Nanobody replacements against ribosome hibernation promoting factor

Target, ribosome hibernation promoting factor: MKVTIQSIHFTAADRLKSYIQKKCDKLDQFFDRIIEGTVVLKVQQEVKNANKHVEIKLMVPGDLLIAKEEAKTFEAAVDLATDKLKLQLKKYKEKIRSREAI

Starting binder, a 117-residue nanobody (VHH): QVQLQESGGGLVQPGGSLRLSCAASGSISSINTMGWYRQAPGKQRELVAAISSTGITMYADSVKGRFTISRDNAKNTVYLQMNSLKPEDTAVYYCTAGDRRTLVLYWGQGTQVTVSS

The site centred on the target's Pro61–Gly62 loop and the strands on either side, which presented hydrophobic Met59 and Leu64 and acidic Asp63. At the start, binder Tyr37, Leu47, Ala50 and Met58 gathered around target Met59, and CDR2 covered target Leu64. Binder Asn32 in CDR1 and Arg100 in CDR3 engaged target Asp63, while binder Leu103 reached target Phe31 and the helix carrying Tyr92 and Ile96.

All structures and binding outcomes here were predicted by computation, and none came from an assay. Residues were numbered sequentially along each chain, without an antibody scheme. Each candidate was made from the best design up to that point, called the parent sequence.

Predicted binding with Ile51Pro worsened sharply. The CDR2 isoleucine had only grazed target Leu64, yet the candidate could not be placed reliably on the target. Proline lacks a backbone NH and restricts the chain, so it may have distorted the strand supporting CDR2.

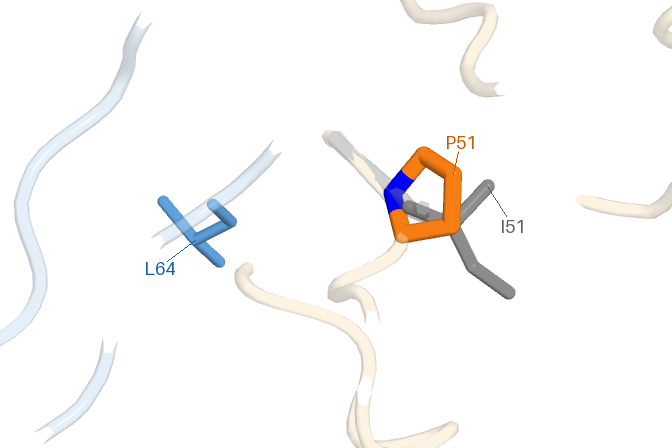
Ile51Pro beside target Leu64, with the old side chain in gray, the new one in orange and the target in blue. Dashes in these pictures mark polar contacts in a single prediction; the discussion ignores those that don't recur across predictions.

When it came to Gly98Phe, modelled binding got much worse. This CDR3 glycine had lain at the edge of contact with target Pro61 and Gly62, and with phenylalanine no dependable binding arrangement emerged. There was probably too little room for a ring so near the target loop.

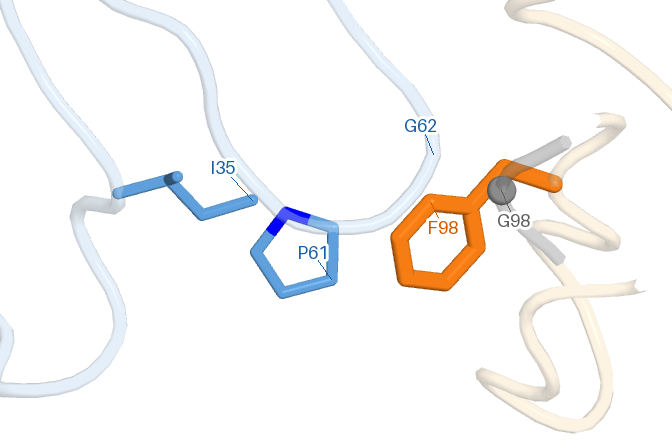
Gly98Phe with target Ile35, Pro61 and Gly62.

According to the model, Ser52Asn likely enhanced binding. The CDR2 serine had simply rested against target Leu64. Asparagine kept that contact and added hydrogen bonds to target Asp63 and the Leu64 backbone. Its longer side chain, ending in an amide that can both donate and accept, apparently reached polar groups that serine could not. This candidate became the parent sequence.

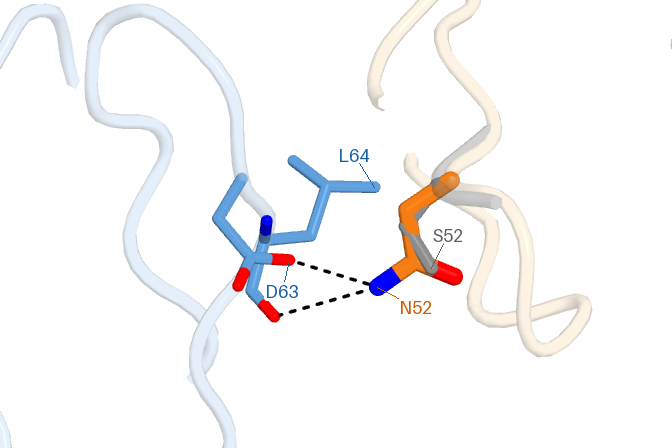
Ser52Asn with target Asp63 and Leu64.

With Gly98Asn applied, computed binding was reduced. Asparagine sat more firmly against target Gly62 than glycine had, but binder Thr33, Leu47 and Ala50 lost contact with target Gly62, Glu36 and Leu64, respectively. Together with the phenylalanine result, this suggested that the position depended on glycine's small size or backbone freedom.

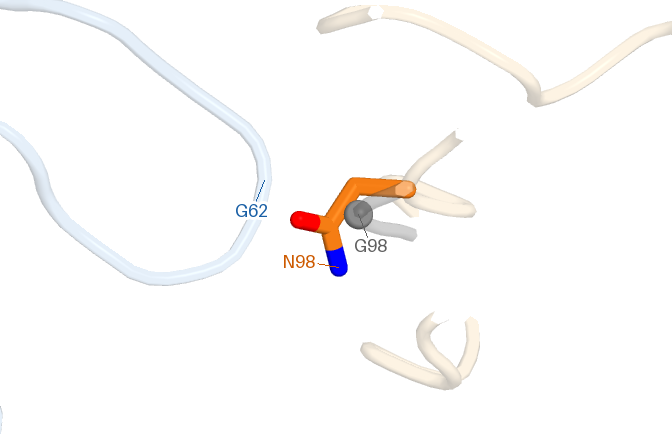
Gly98Asn beside target Gly62.

Predicted binding with Thr54Arg held. The CDR2 threonine had made no lasting target contact, and arginine only brushed target Asp63 and Leu64, while binder Arg100 lost contact with target Gly62. The added positive charge formed no salt bridge with the nearby acid, and the replacement was not kept.

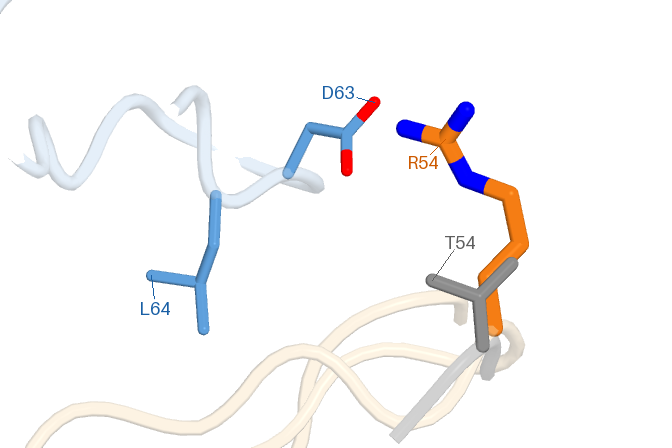
Thr54Arg with target Asp63 and Leu64.

As for Thr102Val, modelled binding stayed where it was. Neither residue at this CDR3 position engaged the target consistently, so exchanging a hydroxyl for a methyl group presumably changed little at the interface. The parent sequence kept threonine.

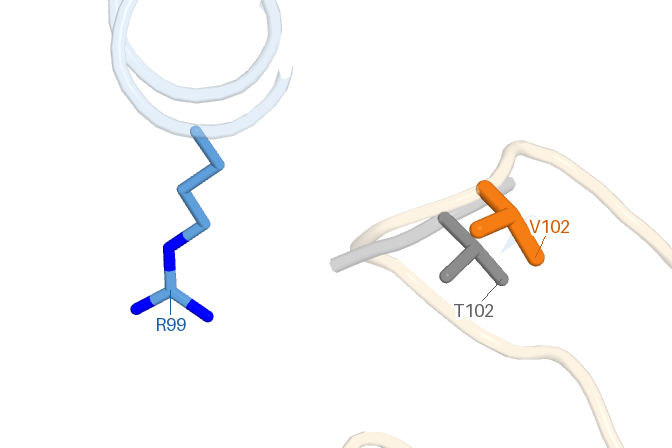
Thr102Val with target Arg99.

The model indicated that Asn32Ser likely diminished binding greatly. The CDR1 asparagine had hydrogen-bonded to target Asp63 and the backbone of target Gly62, whereas serine kept only the backbone bond. Binder Thr33 also lost contact with target Gly62, and binder Ala50 with target Leu64. Serine was probably too short to bridge the loop and the acid.

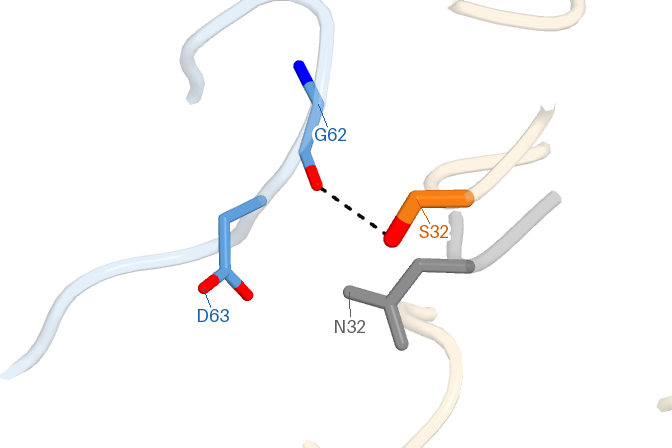
Asn32Ser with target Gly62 and Asp63.

With Asp99Ser applied, predicted binding was enhanced. Both residues at this CDR3 position skimmed target Pro61 and Gly62, and serine also approached target Tyr92. The clearer changes lay elsewhere: binder Thr33 gained a hydrogen bond to the target Pro61 backbone, and binder Leu105 settled against that proline, although binder Arg100 and Leu103 lost contact with target Gly62 and Tyr92, respectively. Removing a negative charge may have let CDR3 sit better around the loop. The replacement joined Ser52Asn in the parent sequence.

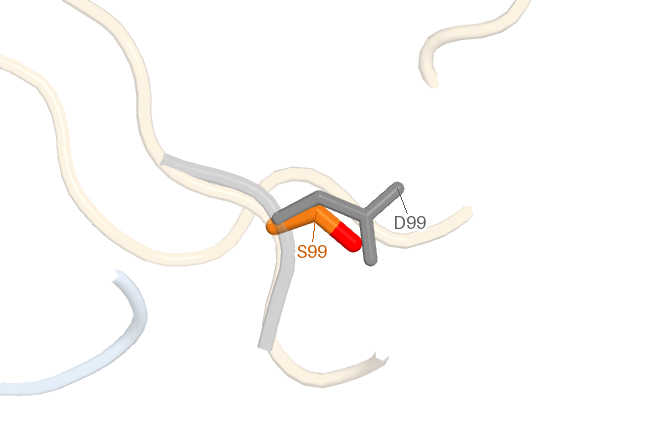
Asp99Ser, with no target residue near enough to be drawn.

Computed binding with Thr57Phe held. This CDR2 position hydrogen-bonded to target Lys57 through its own backbone both before and after, which probably explained why so different a side chain was tolerated. Binder Ala50 lost contact with target Leu64 at no evident cost, and the replacement was not carried forward.

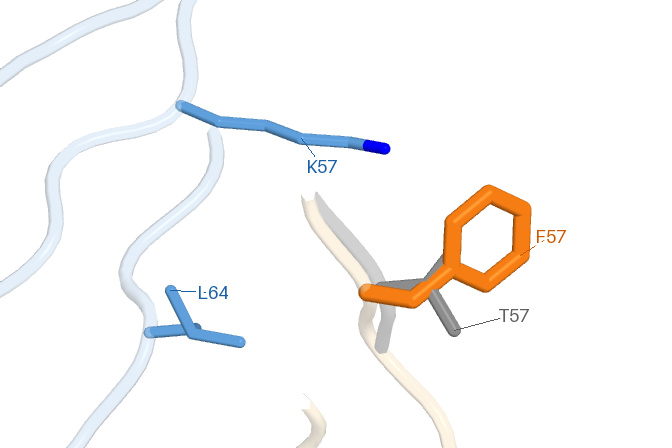
Thr57Phe with target Lys57 and Leu64.

When it came to Ser99Arg, predicted binding stayed about level. Arginine, like serine, made only glancing contact with target Gly62 and Tyr92. Binder Asp61 gained contact with target Thr4, and binder Arg101 with target Lys95 and Ile96, without net benefit. Since neutral and positive residues did about equally well, the earlier gain seemed to have come from removing aspartate. Serine stayed.

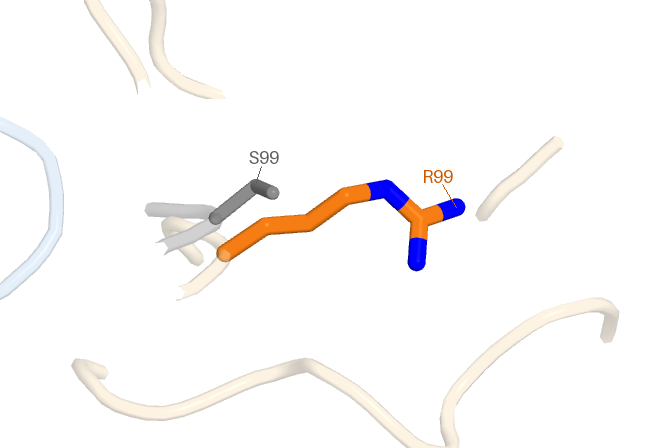
Ser99Arg, with no target residue within drawing distance.

By the model's account, Val104Trp likely diminished binding. The CDR3 valine had lightly touched target Pro61; tryptophan grazed target Met59 instead, and the nanobody shifted on the target. Binder Arg100 and Arg101 gained contacts with the target helix, but binder Thr33 gave up target Pro61, Gly62 and Asp63 for Leu64. The bulky indole may have levered CDR1 away from the loop.

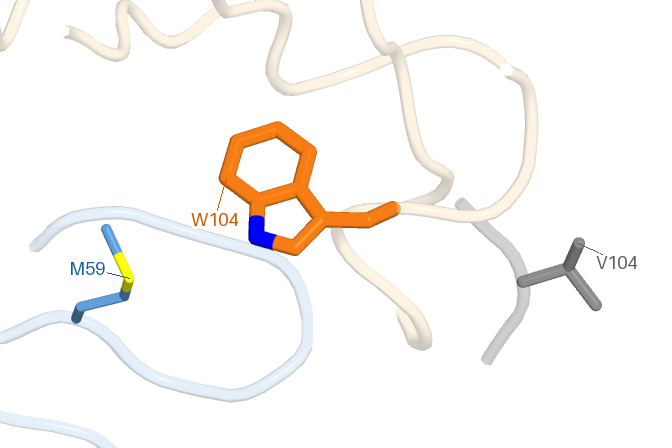
Val104Trp beside target Met59, with the old binder overlaid on the new pose.

With Val104Asn applied, binding was expected to be maintained. Asparagine made the same marginal contact with target Pro61 as valine. A small polar residue was thus tolerated, pointing to size as the likely problem with tryptophan. The parent sequence was unchanged.

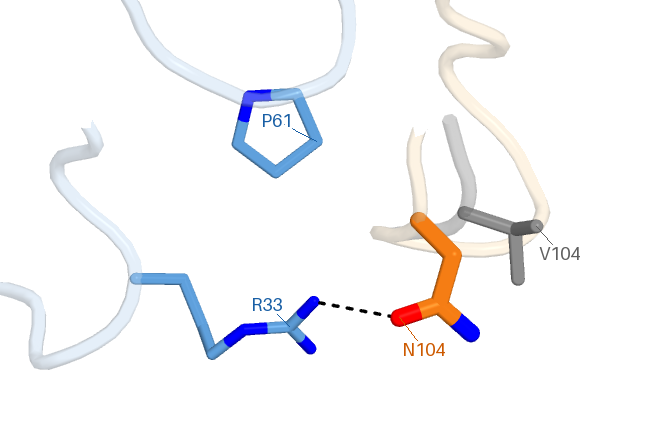
Val104Asn with target Arg33 and Pro61.

Modelled binding with Met58Ile worsened. The CDR2 methionine had stretched across target Thr38, Lys57, Leu58, Met59 and Leu64, while isoleucine reached only Thr38 and Leu64. Both are hydrophobic, so shape probably mattered: a long, flexible chain can follow the face of a sheet farther than a shorter, branched one.

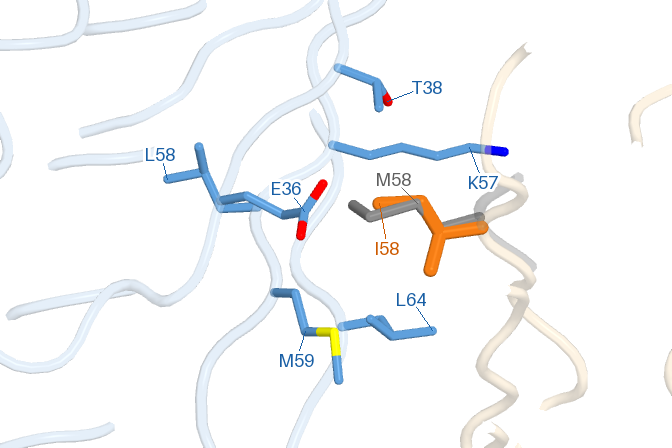
Met58Ile with target Glu36, Thr38, Lys57, Leu58, Met59 and Leu64.

In the case of Asn52Leu, predicted binding got far worse. Leucine lay against target Asp63 and Leu64 but could not reproduce asparagine's hydrogen bond to Asp63. Binder Asn32 lost its own bond to that acid, and binder Ala50 and Ile56 came away from target Leu64. Covering a carboxylate with a nonpolar group of similar size probably left the charge poorly satisfied.

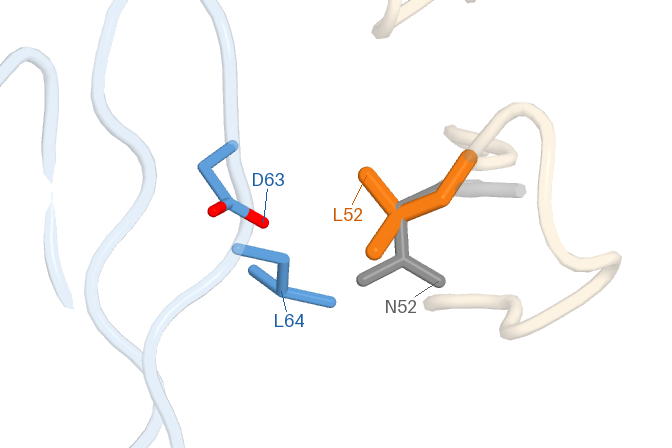
Asn52Leu with target Asp63 and Leu64.

The model suggested that Thr33Leu likely enhanced binding. The CDR1 threonine had contacted target Gly62 and Asp63 and hydrogen-bonded to the target Pro61 backbone. Leucine gave up that bond, kept the other contacts and extended to target Met59 and Leu64, while binder Asn52 was left hydrogen-bonded to the target Leu64 backbone without resting against the residue. Burying more of the hydrophobic patch apparently outweighed the lost bond. The replacement entered the parent sequence alongside Ser52Asn/Asp99Ser.

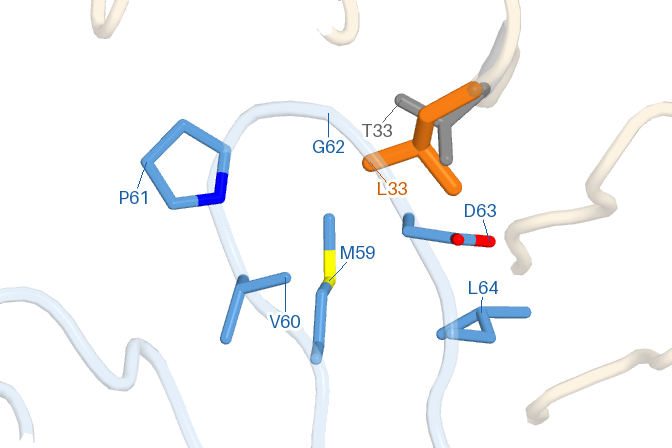
Thr33Leu with the target segment from Met59 to Leu64.

With Asn52Tyr applied, computed binding was greatly reduced. Asparagine's hydrogen bonds to target Asp63 and the Leu64 backbone gave way to bonds with the backbone of target Val60 and Asp63. Binder Asn32 lost its bond to target Asp63, binder Leu33 lost contact with target Gly62 and Asp63, and binder Arg100 came close to the similarly charged target Arg99. New contacts, including a hydrogen bond from binder Tyr37 to target Glu36, did not compensate. The ring seemed to crowd CDR1 out of its place.

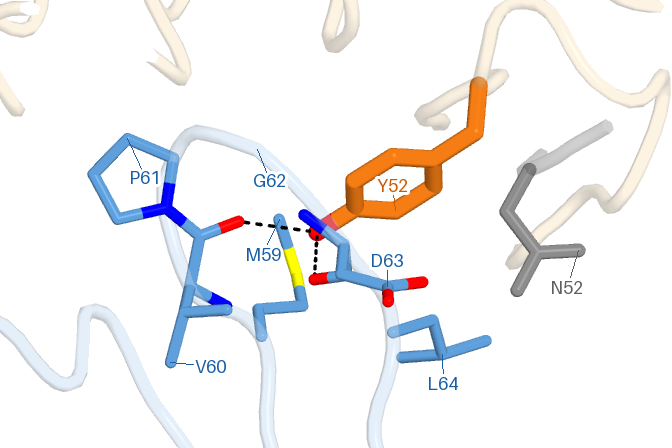
Asn52Tyr with the target segment from Met59 to Leu64.

Predicted binding with Asn52Phe worsened severely. Where asparagine had bonded to target Asp63 and the Leu64 backbone, phenylalanine gave no trustworthy placement, so its contacts could not be read. The result was consistent with a position that needed a compact polar side chain.

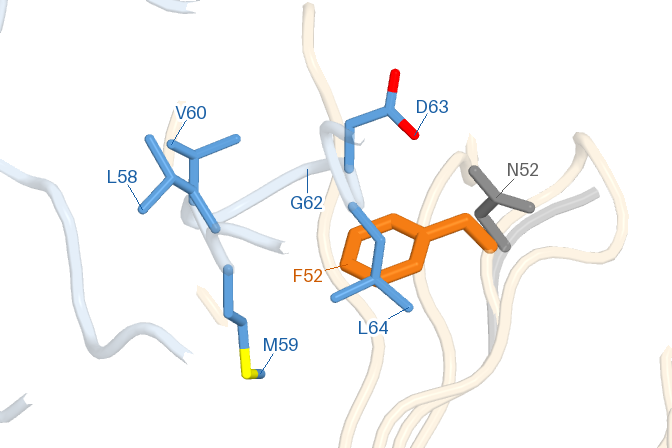
Asn52Phe overlaid on the earlier design's pose, with target Leu58, Met59, Val60, Gly62, Asp63 and Leu64.

The best design overall was Thr33Leu/Ser52Asn/Asp99Ser. It was predicted to bind far better than the starting nanobody, and its interface was modelled with confidence.

Final sequence: QVQLQESGGGLVQPGGSLRLSCAASGSISSINLMGWYRQAPGKQRELVAAINSTGITMYADSVKGRFTISRDNAKNTVYLQMNSLKPEDTAVYYCTAGSRRTLVLYWGQGTQVTVSS

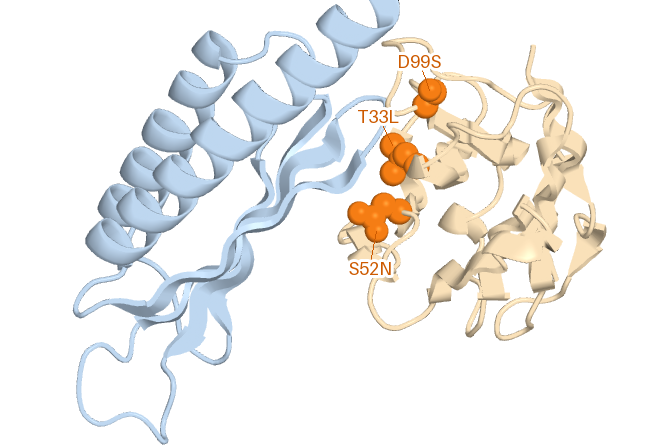
The whole final complex, with the target in pale blue, the binder in pale orange and the side chains changed from the start as orange spheres.

Overall, the predictions favored a binder that gave polar partners to target Asp63 and the neighbouring backbone while covering target Met59 and Leu64 with hydrophobic side chains. Asparagines at binder positions 32 and 52 served the first purpose, together with the salt bridge from binder Arg100, which was never varied. Leucine at binder position 33 and a long, flexible methionine at 58 served the second, surrounded by binder Tyr37, Leu47, Ala50 and Ile56. In CDR3, the predictions favored glycine at 98, serine or arginine over aspartate at 99, and a modest size at 104.

The replacements tried at binder positions 54, 57 and 102 made little predicted difference. The changes to avoid were proline at binder position 51, a shorter side chain at 32, nonpolar or aromatic residues at 52, a shorter branched chain at 58, and added bulk at 98 or 104.